Reshaping a nanobody against SarZ

Target, the HTH-type transcriptional regulator SarZ from Clostridiaceae: MEKHDIGKTLFTIHRYFRLFLNYKLKNYELSSAEFLVLLVMIKKDGLSQESINKGLQFDKGFLAKVAKSLENKGYIIRKINQEDRRAYRLFLTDKAKTFIPEIFKILNEWDDTILEGMTKKEMEILNNALDKMLKRVVIKYKKAKEEL

Starting nanobody: QVQLVETGGGLVQTGGSLRLSCKASGRTDDIYSMGWFRQAPGKERDFVAKIWWSGELKTYADSVKGRFTISRDNASNMVYLLMNNLKPEDTAVYYCAASELPFGSPRSTAGYDYWGQGTQVTVSS

Structure prediction before any mutation:
């Protein structure tokens, strides 16, 4: 496999994932960006916007708009950080928590589509490779930020 | 940065139970998940269970589903592995691990940034 095809393939798969999310989320009046913010928060609640964005790498102003939209829709609330009153931490509401099963249903439907026909062994190899790739990218960007 | 310390290992008979504990200390702000791996003599470290920091999302290896329970104390940096109905093939050194990955499927060792020293679990016939 030629190395330059990996990046193009990942990009194309991601484009179709965002189209899929927009289609599935239409009836919930949620954007794919809002869905991704919720997905981070279901894994670790009580994060600052900056911390949420470490995993998403959105433009800072765009993330702020997405977070505000989720707050207006009742999916998240802001609480003042007790140790830094200028900092907010974001928490899922009960409405967001009730939506969690639907989030995983949507994700499972996507996974079923793109993994159809793969063996258990193939999926294990794929997951391991993707974890290695993700770790290397995260480490590289962390290191680059510290050196700047 | 992050230190992980396992406790609770020991010797137990087939069908018995053990509860492993893992305390995370240091800079835990960027930890998204914690999990357990195990290594039998002469084998690679195998995934056992993982829990996301929120405490509600859990994943298990097929070989331990229904027998093992991973949990996290809401108020602490403690993660537990309750192991019921233990079998001789569960004999291994059990390692606590922590991951800074906010996405992905960290079932492989490559997805984990920090590791404990391990605790021995021995299941006799």

The site on SarZ is rich in lysine. The nanobody's CDR1 and CDR2 loops meet a target loop around K43 and K44, while CDR3 reaches a target helix bearing D131 and K135. Numbering is sequential along each chain and follows no antibody scheme. All structures and outcomes here are computed predictions, and real binding may differ. Each round is compared with the baseline, the best design so far.

1. Problem: Nanobody D30 forms a salt bridge with target K54, and L57 rests against target I42 and F104. What do D30N and L57T do? Solution: By the model, binding becomes less likely. N30 only grazes target K44 and K54, and T57 only brushes F104. Losing the charge pair, the hydrophobic packing or both may be responsible.

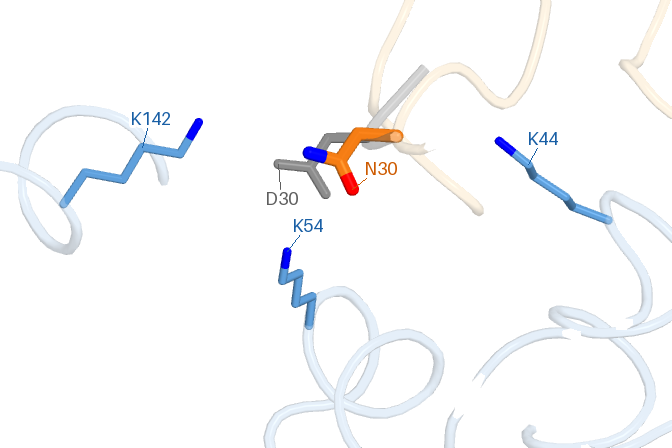
D30N is shown with target K44, K54 and K142, the old side chain in gray, the new in orange and the target in blue. Throughout, dashed lines are the polar contacts of just the one model drawn; the discussion ignores those that don't recur across predictions.

2. Problem: In CDR3, the S105 backbone hydrogen-bonds to target D131, and S108 bonds to target N128 and D131. How do S105Y and S108T fare? Solution: Predicted binding is about as likely as before, and the baseline stays. T108 keeps serine's bonds, probably through its own hydroxyl, while Y105 finds no lasting contact.

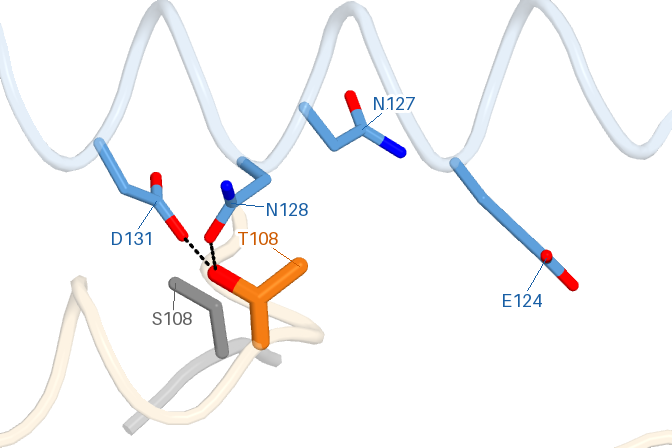
S108T with target E124, N127, N128 and D131.

3. Problem: CDR3's E100 pairs with target K142, and the P102 backbone bonds to target K43. What follows from E100Y and P102D? Solution: The model finds this design far less likely to bind. It cannot place the nanobody reliably, so contacts offer no explanation, though removing proline might loosen the loop.

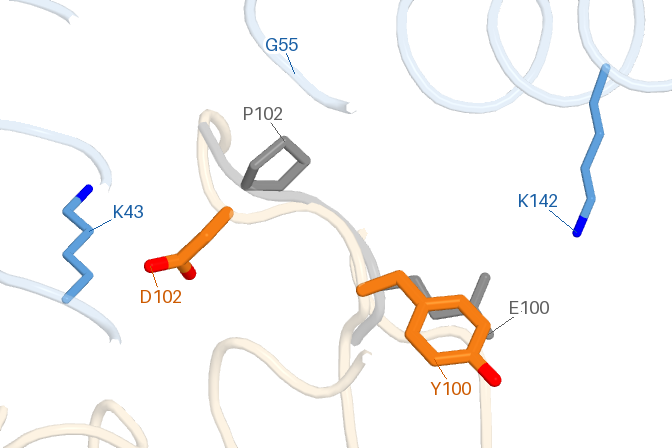
P102D and E100Y with target K43, G55 and K142.

4. Problem: CDR1's Y32 lies against target K44 and L47 and bonds to the S51 backbone, while CDR3's F103 touches target L39, V40 and L56. What about Y32R and F103Y? Solution: Binding is far less likely in the model. R32 keeps target K44 and S51 but loses L47, Y103 shifts to target L134, and nanobody S108 loses its bond to target D131. Both swaps add polarity, which may suit these hydrophobic contacts poorly.

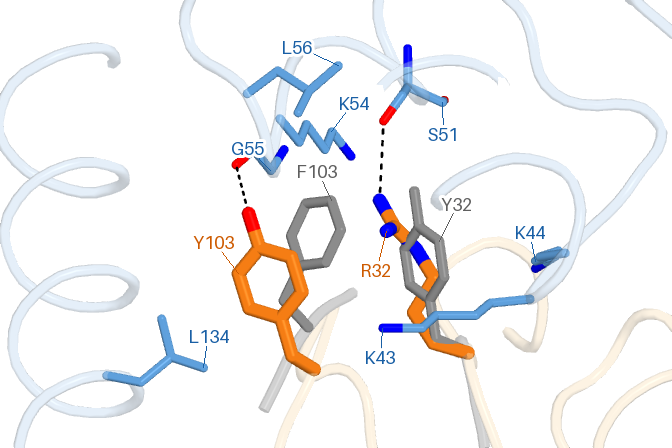
Y32R and F103Y with target K44, S51, L56 and L134.

5. Problem: The backbone of nanobody I31 bonds to target K44, and D113 skims target K135. What happens with I31T and D113K? Solution: The predicted likelihood of binding falls sharply. T31 keeps the backbone bond, K113 has no settled partner, and S108 again loses its bond to target D131. A positive charge may be unwelcome near target K135, although its effect is not isolated.

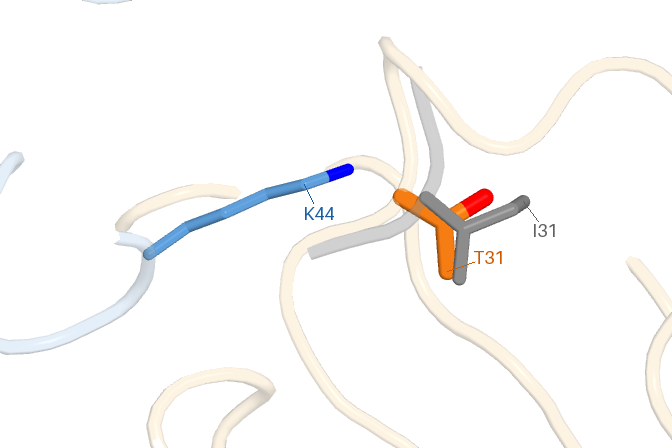
I31T with target K44.

6. Problem: In CDR3, S105 bonds through its backbone to target D131, and A110 touches target K132. How do S105D and A110V compare? Solution: The variant is less likely to bind, by the model. Both contacts persist, D105 reaches target N127, V110 bonds to target K135, and nanobody E56 pairs with target K97. Losses elsewhere, including nanobody D62's salt bridge to target K120, may outweigh these gains.

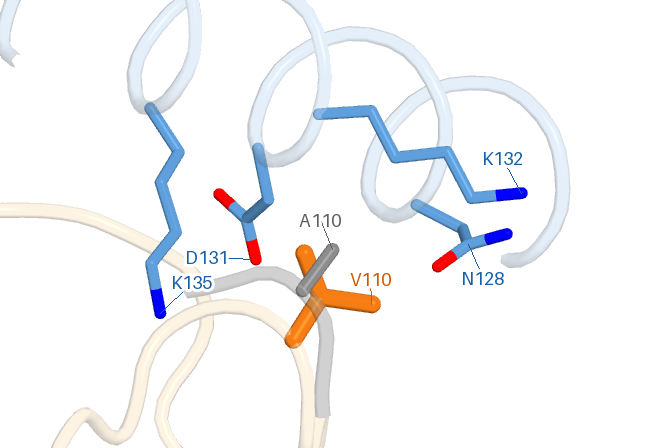
A110V with target N128, D131, K132 and K135.

7. Problem: Nanobody Y32 contacts target K44, L47 and S51, and L57 contacts target I42 and F104. What do Y32K and L57F bring? Solution: The model rates binding less likely. F57 keeps its partners, but K32 stops packing against target K44. Despite new salt bridges elsewhere, lysine may be a poor substitute for an aromatic ring beside this positive loop.

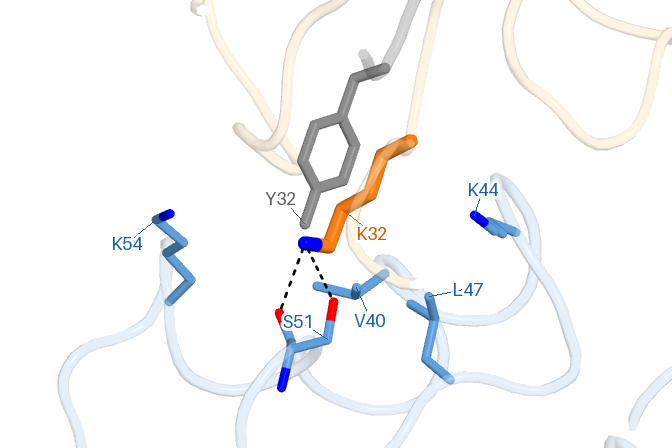
Y32K with target V40, K44, L47, S51 and K54.

8. Problem: CDR3's Y112 bonds through its backbone to target K135, which D113 only brushes. What comes of Y112D and D113L? Solution: Binding is predicted to be less likely. D112 retains the bond and L113 leans on target K135, so local contacts do not explain the decline. Elsewhere, nanobody D62 and S108 lose their links to target K120 and D131.

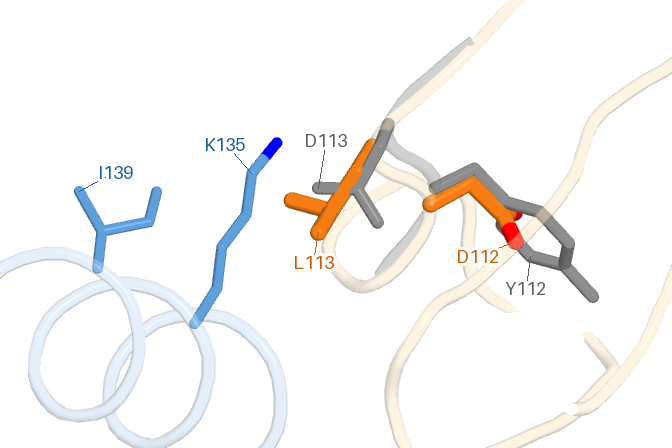
D113L and Y112D with target K135 and I139.

9. Problem: CDR3's S108 bonds to target N128 and D131, while G111 has no lasting contact. What do S108G and G111L do? Solution: By the model, this design is more likely to bind, and it becomes the baseline. G108 gives up serine's bonds, but L111 lies across target D131, L134 and K135. Leucine probably compensates by covering nonpolar surface, including the carbon stem of the lysine.

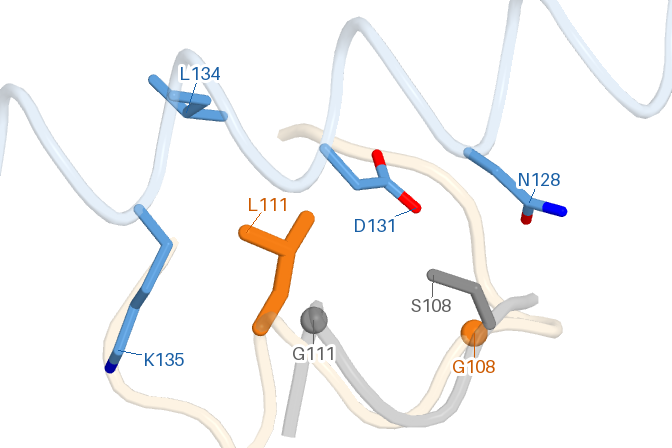
S108G and G111L with target N128, D131, L134 and K135.

10. Problem: CDR2's E56 has no regular partner, and CDR3's L101 now touches target L134 and V138. How do E56L and L101Y fare? Solution: Predicted binding grows more likely, and both swaps carry forward. Y101 keeps those contacts and adds target K135, while L56 lightly meets target I42, L92 and I100. Broader packing may outweigh the loss of hydrogen bonds from nanobody T28 and Y32, though neither swap can be credited alone.

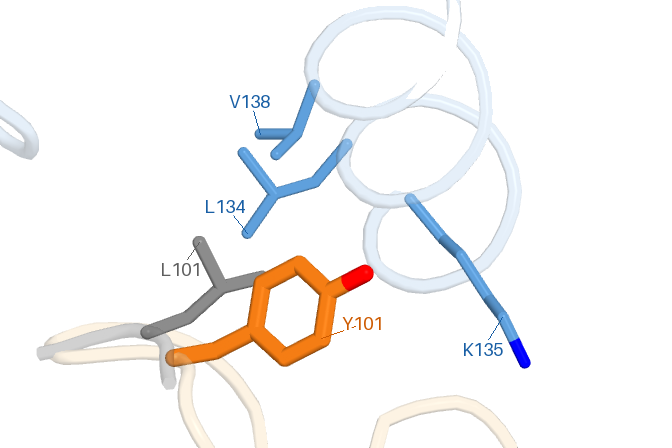
L101Y with target L134, K135 and V138.

11. Problem: CDR2's S54 hydrogen-bonds to the backbone of target I42 and K43, and E100 now only grazes target K142. What about S54R and E100Q? Solution: The design is far less likely to bind in the model. R54 bonds to the backbone of target M41 and I42 and pairs with D45, but approaches the positive K97. Q100 has no stable contact, and nanobody Y101 leaves target L134 and K135. Crowding and repulsion may outweigh the new salt bridge.

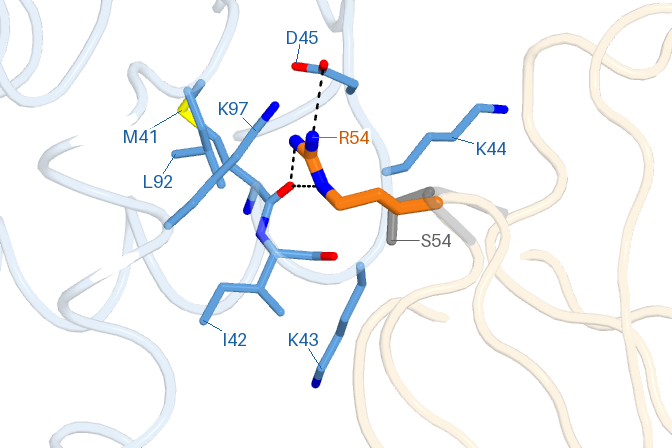
S54R with target M41, I42, K43, D45 and K97.

12. Problem: Nanobody Y32 now rests on target V40, K44 and L47, and L57 on target I42 and F104. What follows from Y32W and L57I? Solution: The model judges binding more likely, making this the baseline. W32 adds target K43, and I57 keeps leucine's partners. Nanobody L56 settles against target I100 and S105 gains a bond to target D131, although D30's salt bridge and some CDR3 packing go. The larger ring may cover the lysine stems more fully, and isoleucine may adjust how CDR2 sits.

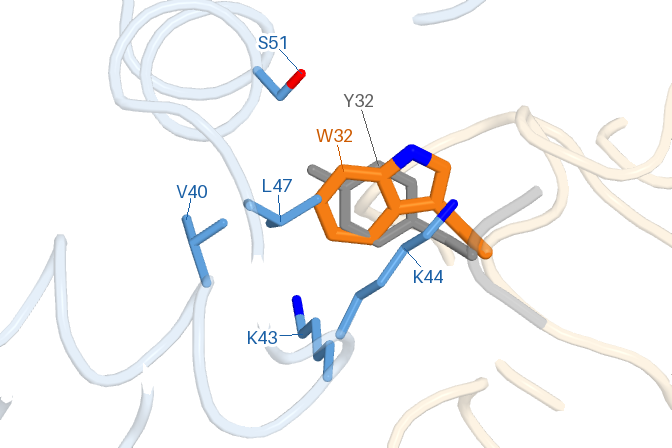
Y32W with target V40, K43, K44, L47 and S51.

13. Problem: Nanobody I57 touches target I42 and F104, and Y101 touches target K135 and V138. What if I57L and Y101L restore the starting residues? Solution: Binding becomes less likely, according to the model. L57 holds the same partners, but L101 keeps only target V138. The contacts just gained by nanobody L56 and S105 also vanish, so either reversal could contribute.

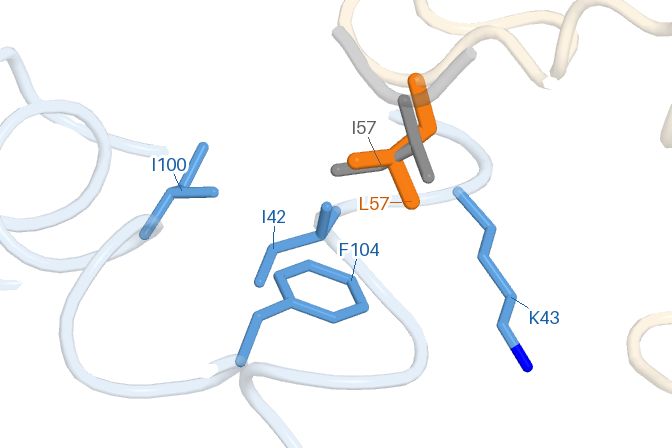
I57L with target I42, K43, I100 and F104.

14. Problem: Nanobody L56 lies against target K97 and I100, and Y101 against target K135 and V138. What do L56A and Y101R change? Solution: They make predicted binding far less likely. A56 loses contact, R101 scarcely reaches target V138, and nanobody D113 loses a salt bridge to target K135. Alanine is probably too short, and arginine may be ill suited beside a lysine.

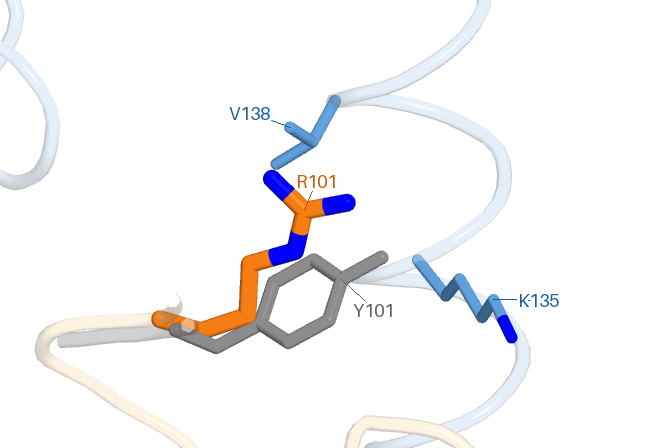
Y101R with target K135 and V138.

15. Problem: In CDR2, S54 bonds to the backbone of target I42 and K43, and L56 meets target K97 and I100. How do S54N and L56I compare? Solution: This pair is less likely to bind, by the model. N54 keeps the backbone-to-backbone bond with target K43 but lacks serine's side-chain bonds, and I56 retains only target I100. Even modest changes of shape seem to disturb this fit.

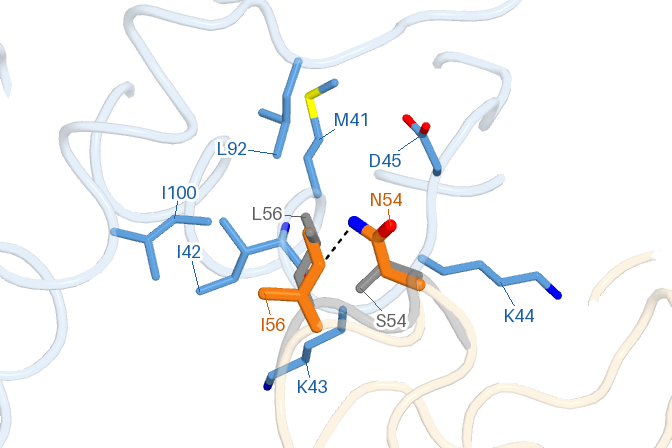
S54N and L56I with target I42, K43, L92 and I100.

16. Problem: Nanobody S54 bonds to the target's I42 and K43 backbone, while I57 rests on target I42 and F104. What happens with S54H and I57R? Solution: The modelled likelihood of binding drops steeply. H54 spreads along target I42 to D45 without serine's side-chain bonds, and R57 loses target I42. The missing bonds and a charge on a hydrophobic patch are both plausible causes.

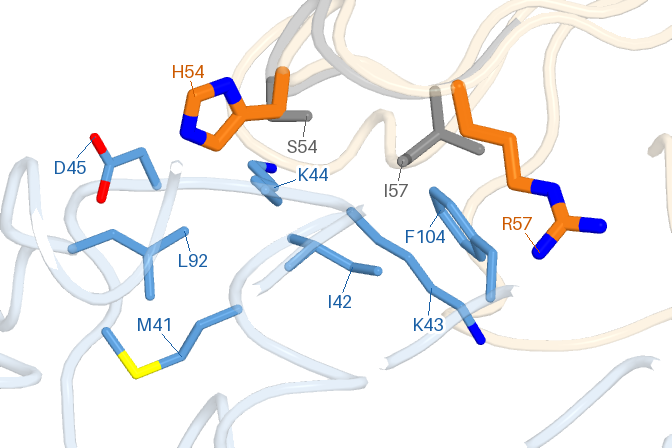
S54H and I57R with target I42, K43, K44, D45 and F104.

17. Problem: Nanobody I31 bonds through its backbone to target K44, and the S54 hydroxyl bonds to target I42 and K43. What do I31A and S54A do? Solution: The model finds binding less likely. Both alanines keep their own backbone bonds, and A54 touches target K43 and K44. The missing hydroxyl is a likely cause, though trimming I31 may also matter.

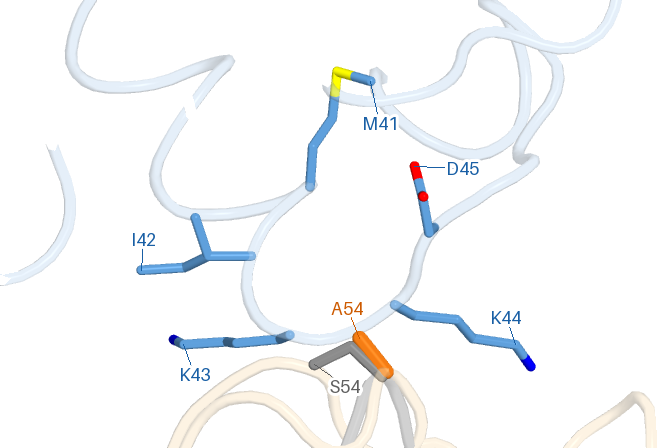
S54A with target M41, I42, K43, K44 and D45.

The best design comes from round 12 and carries Y32W, E56L, L57I, L101Y, S108G and G111L. By the model, it is far more likely to bind than the starting nanobody, and its interface is predicted with confidence.

Final nanobody: QVQLVETGGGLVQTGGSLRLSCKASGRTDDIWSMGWFRQAPGKERDFVAKIWWSGLIKTYADSVKGRFTISRDNASNMVYLLMNNLKPEDTAVYYCAASEYPFGSPRGTALYDYWGQGTQVTVSS

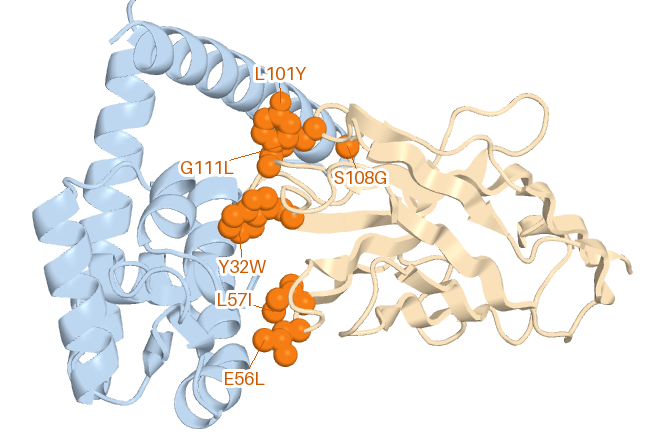
The final complex has the target in pale blue and the nanobody in pale orange, with side chains that differ from the start as orange spheres.

At the target's K43 and K44 loop, the predictions favor backbone hydrogen bonds from nanobody D29, I31, W53, S54 and P102, with the rings of W32, W52 and W53 against the lysines. They favor a small hydroxyl at nanobody position 54, since every design replacing that serine fares worse. Nearby, aliphatic side chains appear to fit, with leucine at 56 for target K97 and I100, and isoleucine at 57 for target I42 and F104.

Along the target helix from D131 to V138, the predictions favor aromatic and hydrophobic cover from nanobody Y101, F103 and L111, supported by S105's hydrogen bonds to target D131 and D113's salt bridge to target K135. Because the swaps come in pairs, preferences at single positions remain inferences. The clearest thing to avoid is added positive charge facing this lysine-rich site, as every design introducing lysine or arginine is predicted to be less likely to bind. The predictions also argue against shrinking nanobody positions 56 and 57, or replacing E100 and P102 together.